The starting design is a 68-residue minibinder that lays two helices against its target, a two-component hybrid sensor and regulator from Oceanicaulis.

Target sequence, possibly a single domain of the protein: MTSLIIEDSLIDASLITSALEARGYGDLKVFERAEDALDYIRSDAAKPDFCLVDSRLPGMSGSDFIKLVKKCGKMDGVPCISLSTSNLKDEIRIALEAGADGYFVKPSDLEEYERVIARIIEAHLSA

Starting binder sequence: SLRARRLAARERELGMEFLYIFNNVPSSSPAARRRLKELLSEVARVQEQKYAAEDEDARRRAAGLAPN

Here is the predicted structure of the unmutated complex.
């Protein structure tokens, strides 16, 4: 059971992976660039169970990544969740139109961050 | 832009300190948790500034502004 985390921020990656590991999700692949995550998906690697994608990335955007993933048959049924610092309506709309299965806002408070990850897990992983 | 790159470097510097403490100091340490909260708050400010600089760069490109 592999989860993909596409996140270029060291802090965010650490908080995300720690919260997932604390809840029993320990098979994690972290990518700073969406292009590298796509290369992983297109390889002989096993189909992941879940993707958590930052909308703001160097190079390919999170929304562009989601569009490509949703056209890839290998990724059928894999939830792709956008996690972003922005609550702007246009950014939410872009992610959802790209095919994101959910959109969550990164808090600036440490304890709230752990709760947001818990909510993502409850909504998209525990089903 | 140079501003966006400087802010990204600052963000990475703060992130490296956060990662060191987060991985190497017990989570029960009140001093460590206080520092981690300060770092998260500071990084959030730096990220906001970086994104604003990147958005300005993108608006200039979309408007067809040529370099001098």
């Amino acid at each position: 059971m592999t989860s993909l985390i596409i996140e270029d921020s060291l802090i965010d990656a650490s908080l995300i992976t720690s919260a997932l590991e604390a809840r029993g999700y320990g098979d994690l692949k972290v990518f700073e660039r969406a292009e590298d995550a796509l290369d992983y998906i297109r390889s002989d690697a096993a189909k992941p169970d879940f993707c958590l994608v930052d909308s703001r990335l160097p190079g390919m955007s999170g929304s562009d990544f989601i569009k490509l993933v949703k056209k890839c048959g290998k990724m059928d049924g894999v939830p792709c969740i956008s996690l972003s610092t922005s609550n702007l309506k246009d950014e939410i709309r872009i992610a959802l139109e790209a095919g994101a299965d959910g959109y969550f806002v990164k808090p600036s408070d440490l304890e709230e961050y752990e709760r947001v990850i818990a909510r993502i897990i409850e909504a998209h992983l525990s089903a | 832009s140079l501003r966006a790159r400087r802010l990204a470097a600052r963000e990475r510097e703060l992130g490296m300190e956060f990662l060191y403490i987060f991985n190497n100091v017990p989570s029960s340490s009140p001093a460590a948790r206080r520092r981690l909260k300060e770092l998260l708050s500071e990084v959030a400010r730096v990220q906001e500034q970086k994104y604003a600089a990147e958005d300005e760069d993108a608006r200039r490109r979309a408007a067809g502004l040529a370099p001098n």

From the binder's first helix, Phe18 rests against target Ile11 and Leu15, and Phe22 against target Leu15 and Ser18. From the second, Leu40 meets target Leu15, Ser108, Asp109 and Leu110, Val43 meets target Ile11, and Tyr51 lies against target Arg56. Salt bridges join binder Arg12 to target Glu32, binder Arg33 to target Glu111, and binder Glu54 and Asp55 to target Arg56.

Each variant is made from the best design so far, called the parent, and compared with it. All structures and effects on binding here are computational predictions, not measurements.

Which better describes the Leu40Gly variant: a stronger predicted binder than the parent, or a weaker one?

Result: A weaker one. The binder's leucine spans target Leu15 and the stretch from Ser108 to Leu110, and with glycine there is no reliably placed complex. Losing the side chain probably leaves a gap, and glycine may also loosen the second helix.

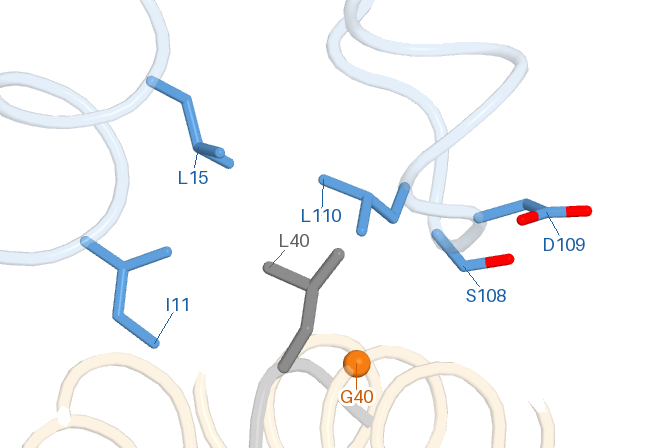
Leu40Gly beside target Ile11, Leu15, Ser108, Asp109 and Leu110, with the old side chain in gray, the new residue in orange and target residues in blue. These views use one predicted model apiece and draw its polar contacts as dashes; the text follows the consensus of the predictions, so the two can differ.

Does Gly15Leu improve predicted binding to the target?

Result: No, it makes it far worse. Gly15, in the binder's first helix, only grazes target Leu10 and Ile11, and the leucine variant finds no convincing way to sit. The likely reason is that the helix passes too close to the target here to admit a bulky side chain.

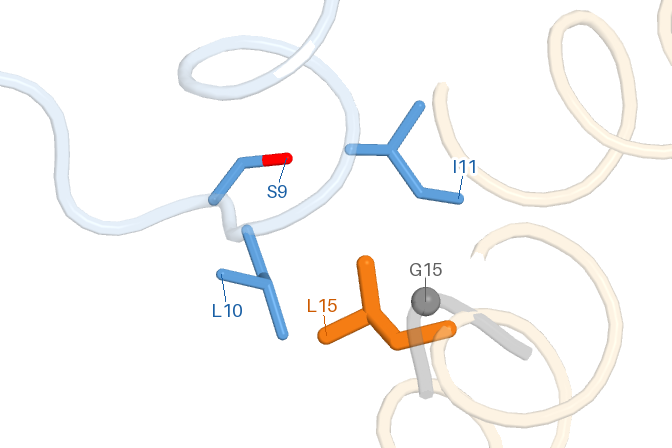
Gly15Leu with target Ser9, Leu10 and Ile11.

Does the pairing of Phe22Leu and Val43Leu tend to improve or spoil modelled binding?

Result: It tends to spoil it. In the parent, Phe22 covers target Leu15 and Ser18 while Val43 touches target Ile11; the variant's placement is uncertain. One replacement removes an aromatic ring and the other adds bulk, and either or both could be responsible.

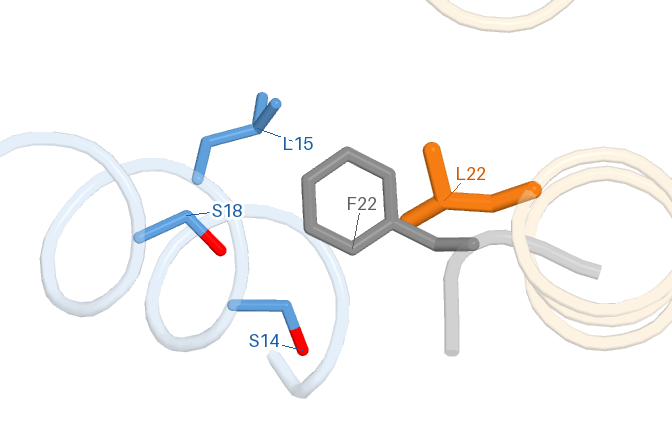
Phe22Leu with target Ser14, Leu15 and Ser18.

How would you categorise the computed effect of Tyr51Arg: affinity-enhancing, affinity-reducing or affinity-neutral?

Result: Affinity-reducing, by prediction. The binder's tyrosine lies against target Arg56, whereas the arginine variant has no dependable bound arrangement. An aromatic ring is a good neighbour for a positively charged side chain, and a second positive charge plausibly repels it.

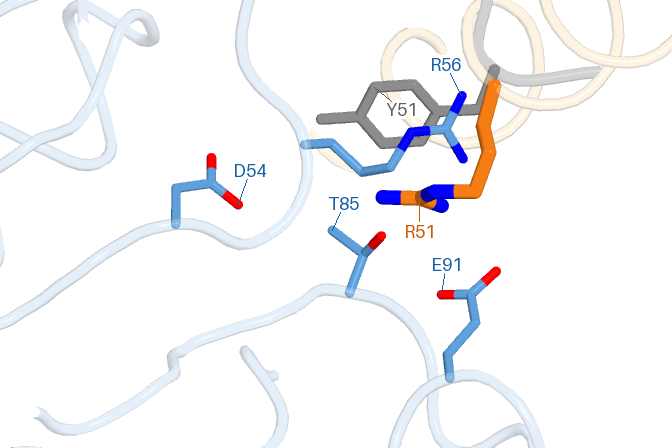
Tyr51Arg, laid onto the parent's pose, with target Asp54, Arg56, Thr85 and Glu91.

Is Phe18Ile a predicted upgrade?

Result: No, a large downgrade. The binder's phenylalanine covers target Ile11 and Leu15, and with isoleucine the complex cannot be modelled with confidence. Both residues are hydrophobic, so this patch seems to need the reach and broad face of the ring as well.

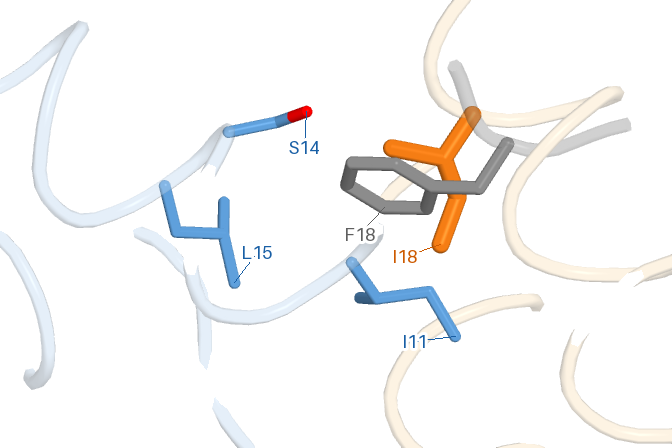
Phe18Ile with target Ile11, Ser14 and Leu15.

Should the variant combining Tyr51Arg and Glu54Arg be considered a step up or down from the parent?

Result: A predicted step down. Binder Tyr51 and Glu54 both engage target Arg56, through packing and a salt bridge respectively, and no clear docking emerges once both are arginine. Charge repulsion is a reasonable inference, but Tyr51Arg is unfavourable alone, so the cost of Glu54Arg is unknown.

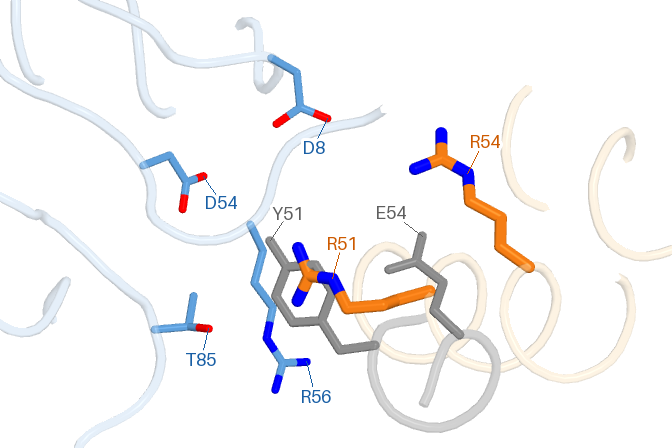
Tyr51Arg and Glu54Arg with target Asp8, Asp54, Arg56 and Thr85.

Is the Lys50Phe variant expected to be a stronger binder than the parent, or a weaker one?

Result: A weaker one. Lys50, in the binder's second helix, only brushes target Asp8, yet the phenylalanine variant lacks a trustworthy fit. So light a contact explains little, though a positive charge may suit the nearby aspartate better than an oily ring does.

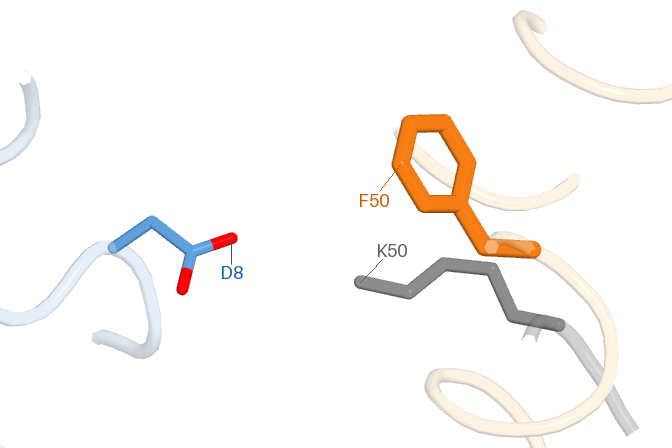
Lys50Phe with target Asp8.

Does Leu40Tyr improve computed binding?

Result: Yes, greatly, and this variant becomes the parent. The tyrosine keeps leucine's contacts with target Leu15, Ser108, Asp109 and Leu110, extends to target Ile11 and Tyr113, and forms a hydrogen bond to the backbone of target Pro107. Nearby, binder Lys37 gains packing against target Glu111. The ring appears to fill the hollow more completely while its hydroxyl finds a polar partner, a reading that also fits the poor showing of glycine here.

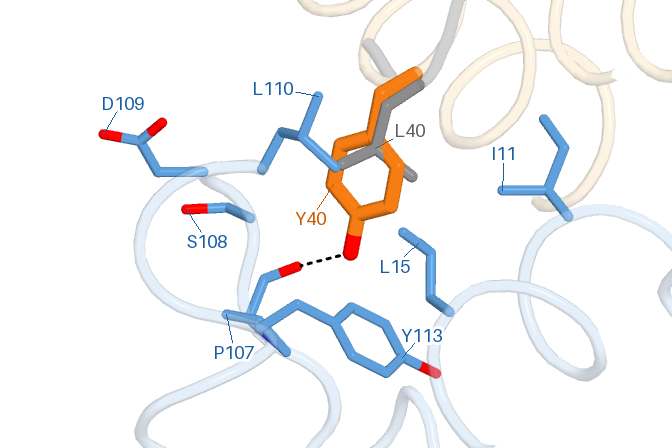
Leu40Tyr with target Ile11, Leu15, Pro107, Ser108, Asp109, Leu110 and Tyr113.

Would you expect Leu36Pro to improve or spoil binding?

Result: It is predicted to spoil it. Either residue at binder position 36 makes only glancing contact with target Leu110, but farther along the same helix, binder Tyr51 loses a backbone hydrogen bond with target Arg56. Proline cannot donate the hydrogen bond a helix relies on, so it may distort the helix and shift distant contacts.

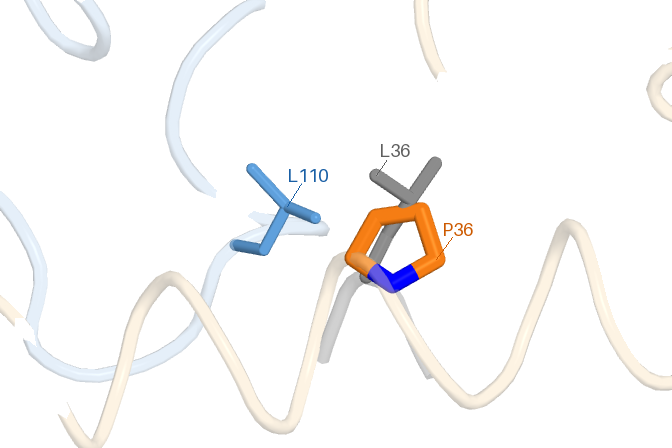
Leu36Pro with target Leu110.

Which category fits Lys37Arg in the predictions: affinity-enhancing, affinity-reducing or affinity-neutral?

Result: Affinity-neutral, as modelled, so the parent keeps Lys37. Both side chains lie against target Leu110 and Glu111 and form a salt bridge with that glutamate. Either long, positively charged residue seems able to do the job.

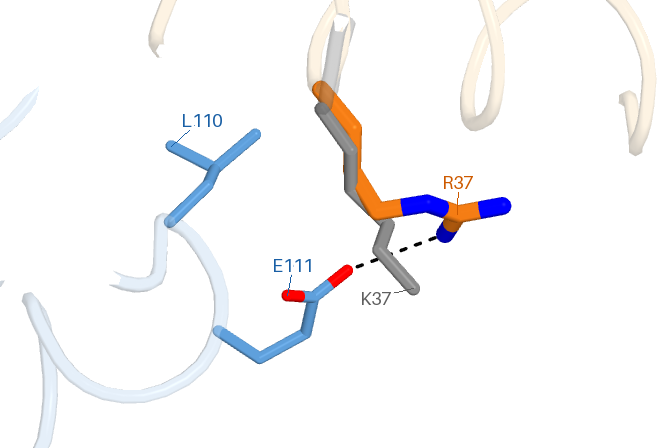
Lys37Arg with target Leu110 and Glu111.

Is Leu19Val an upgrade in modelled binding?

Result: Yes, an upgrade, and it is carried forward alongside Tyr40. At this position in the binder's first helix, leucine and valine both rest against target Leu10. The shorter side chain may fit more comfortably, but the contacts do not explain the gain.

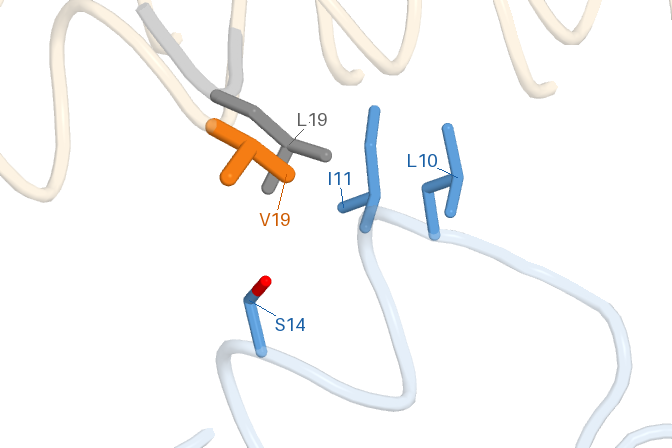
Leu19Val with target Leu10, Ile11 and Ser14.

Should the Glu48Gln variant count as a move up or down from the parent?

Result: Essentially a lateral move in the prediction, and it is not kept. Binder Glu48 has no consistent partner on the target, and glutamine only skims target Thr85. The negative charge here apparently matters little to the interface.

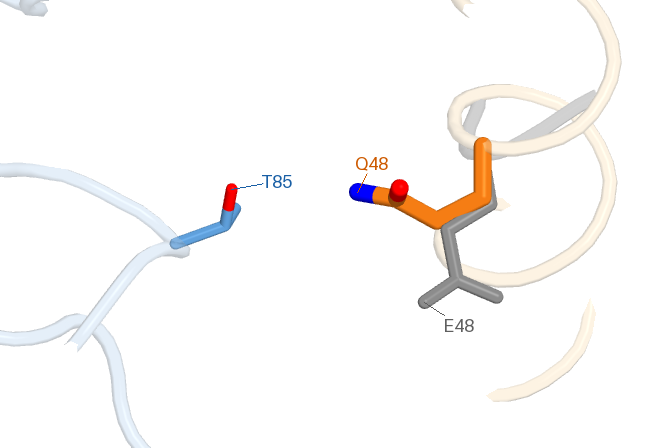
Glu48Gln with target Thr85.

Which better describes the Lys50Arg variant: a stronger computed binder than the parent, or a weaker one?

Result: Neither; it is predicted to bind about equally, and Lys50 stays. Arginine, like lysine, makes only marginal contact with target Asp8. Set beside the loss with phenylalanine in an earlier parent, this suggests a preference for a flexible, positive side chain.

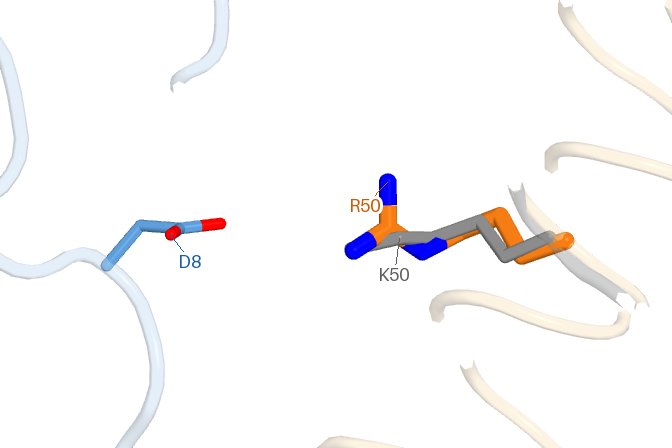
Lys50Arg with target Asp8.

Do Tyr40Glu and Val43Met together improve predicted binding?

Result: No, they make it far worse. The parent's Tyr40 fills the space between target Ile11, Leu15, Leu110 and Tyr113 and bonds to the backbone of target Pro107, while its Val43 adjoins target Ile11. The variant has no credible bound position. Burying a negative charge near target Asp109 in place of the ring is a likely cause, although methionine may add crowding and the two effects cannot be separated.

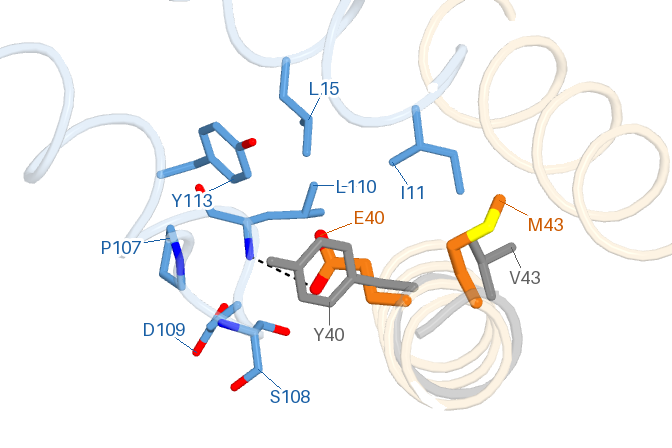
Tyr40Glu and Val43Met with target Ile11, Leu15, Pro107, Ser108, Asp109, Leu110 and Tyr113.

Does the Phe18Met replacement tend to improve or spoil computed binding?

Result: It spoils it badly. In this parent, Phe18 touches target Ile11, Leu15 and Leu110, and methionine retains only Ile11. Binder Arg12 also loses its packing against target Leu10 and its salt bridge with target Glu32, and binder Tyr40 no longer rests on target Ile11.

New contacts appear without making up the difference: binder Arg33 forms a salt bridge with target Glu114, binder Ala44 meets target Ser108, and binder Tyr51 meets target Thr85. As with isoleucine, a hydrophobic chain seems a poor substitute for the ring, which may help seat the whole binder.

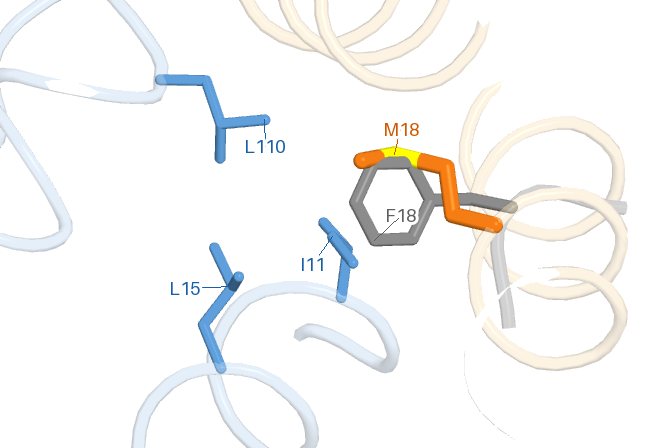
Phe18Met with target Ile11, Leu15 and Leu110.

How would you categorise Ser1Gly together with Val43Ala: affinity-enhancing, affinity-reducing or affinity-neutral in the predictions?

Result: Affinity-enhancing, as computed, and both replacements are kept. Binder position 1 lies in a loop and makes no lasting contact with the target as either residue. At position 43, valine presses against target Ile11, whereas alanine scarcely reaches it. A smaller residue may let the helix settle around nearby binder Tyr40, which would fit the losses in the variants carrying leucine or methionine here. Position 43 is never changed alone, however, so the gain belongs to the pair.

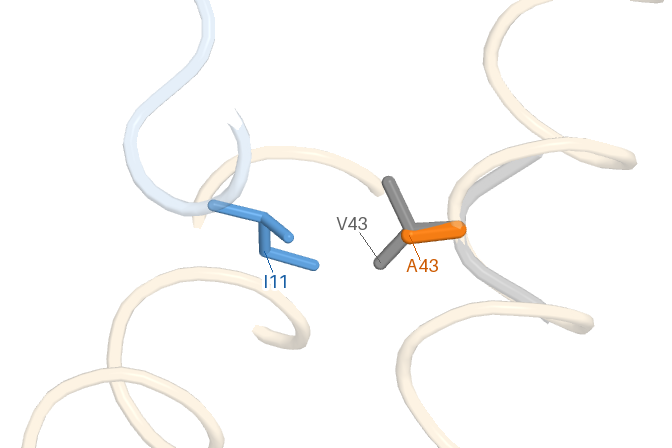
Val43Ala with target Ile11.

The best design of the series carries Ser1Gly, Leu19Val, Leu40Tyr and Val43Ala. Its interface is modelled with confidence, and its predicted binding is far better than that of the start.

Its sequence: GLRARRLAARERELGMEFVYIFNNVPSSSPAARRRLKELYSEAARVQEQKYAAEDEDARRRAAGLAPN

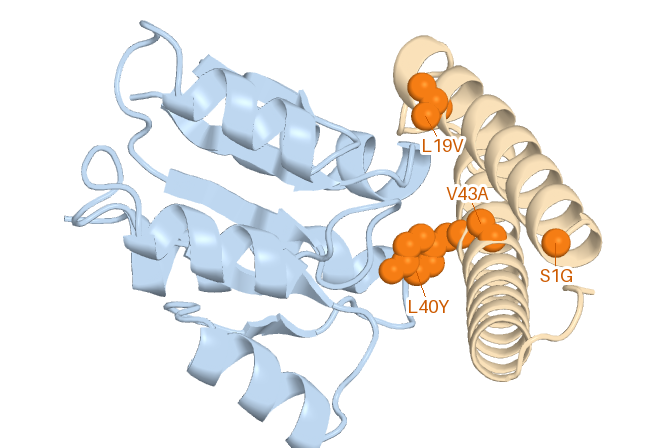
The whole final complex, with the target in pale blue, the binder in pale orange and the side chains that differ from the start as orange spheres.

Against this target, the predictions favour two aromatic anchors on the hydrophobic surface formed by target Ile11, Leu15 and Leu110. One is phenylalanine at binder position 18, where neither isoleucine nor methionine will serve. The other is tyrosine at binder position 40, which also reaches target Tyr113 and hydrogen-bonds to the backbone of target Pro107. Binder Phe22 extends the cover over target Ser14, Leu15 and Ser18, though its contribution is not tested alone. Around these rings, smaller binder residues fare better: glycine at 15, valine at 19 and, less certainly, alanine at 43.

At the rim, the favoured design matches the target's charges. Binder Arg12 pairs with target Glu32, lysine or arginine at binder position 37 pairs with target Glu111, and binder Tyr51, Glu54 and Asp55 gather around target Arg56. Binder position 50 accepts lysine or arginine, and position 48 glutamate or glutamine. The predictions argue against bulk at binder position 15, losing the ring at 18, emptying or probably charging position 40, phenylalanine at 50, a positive charge at 51 facing target Arg56, and proline at 36 within the second helix.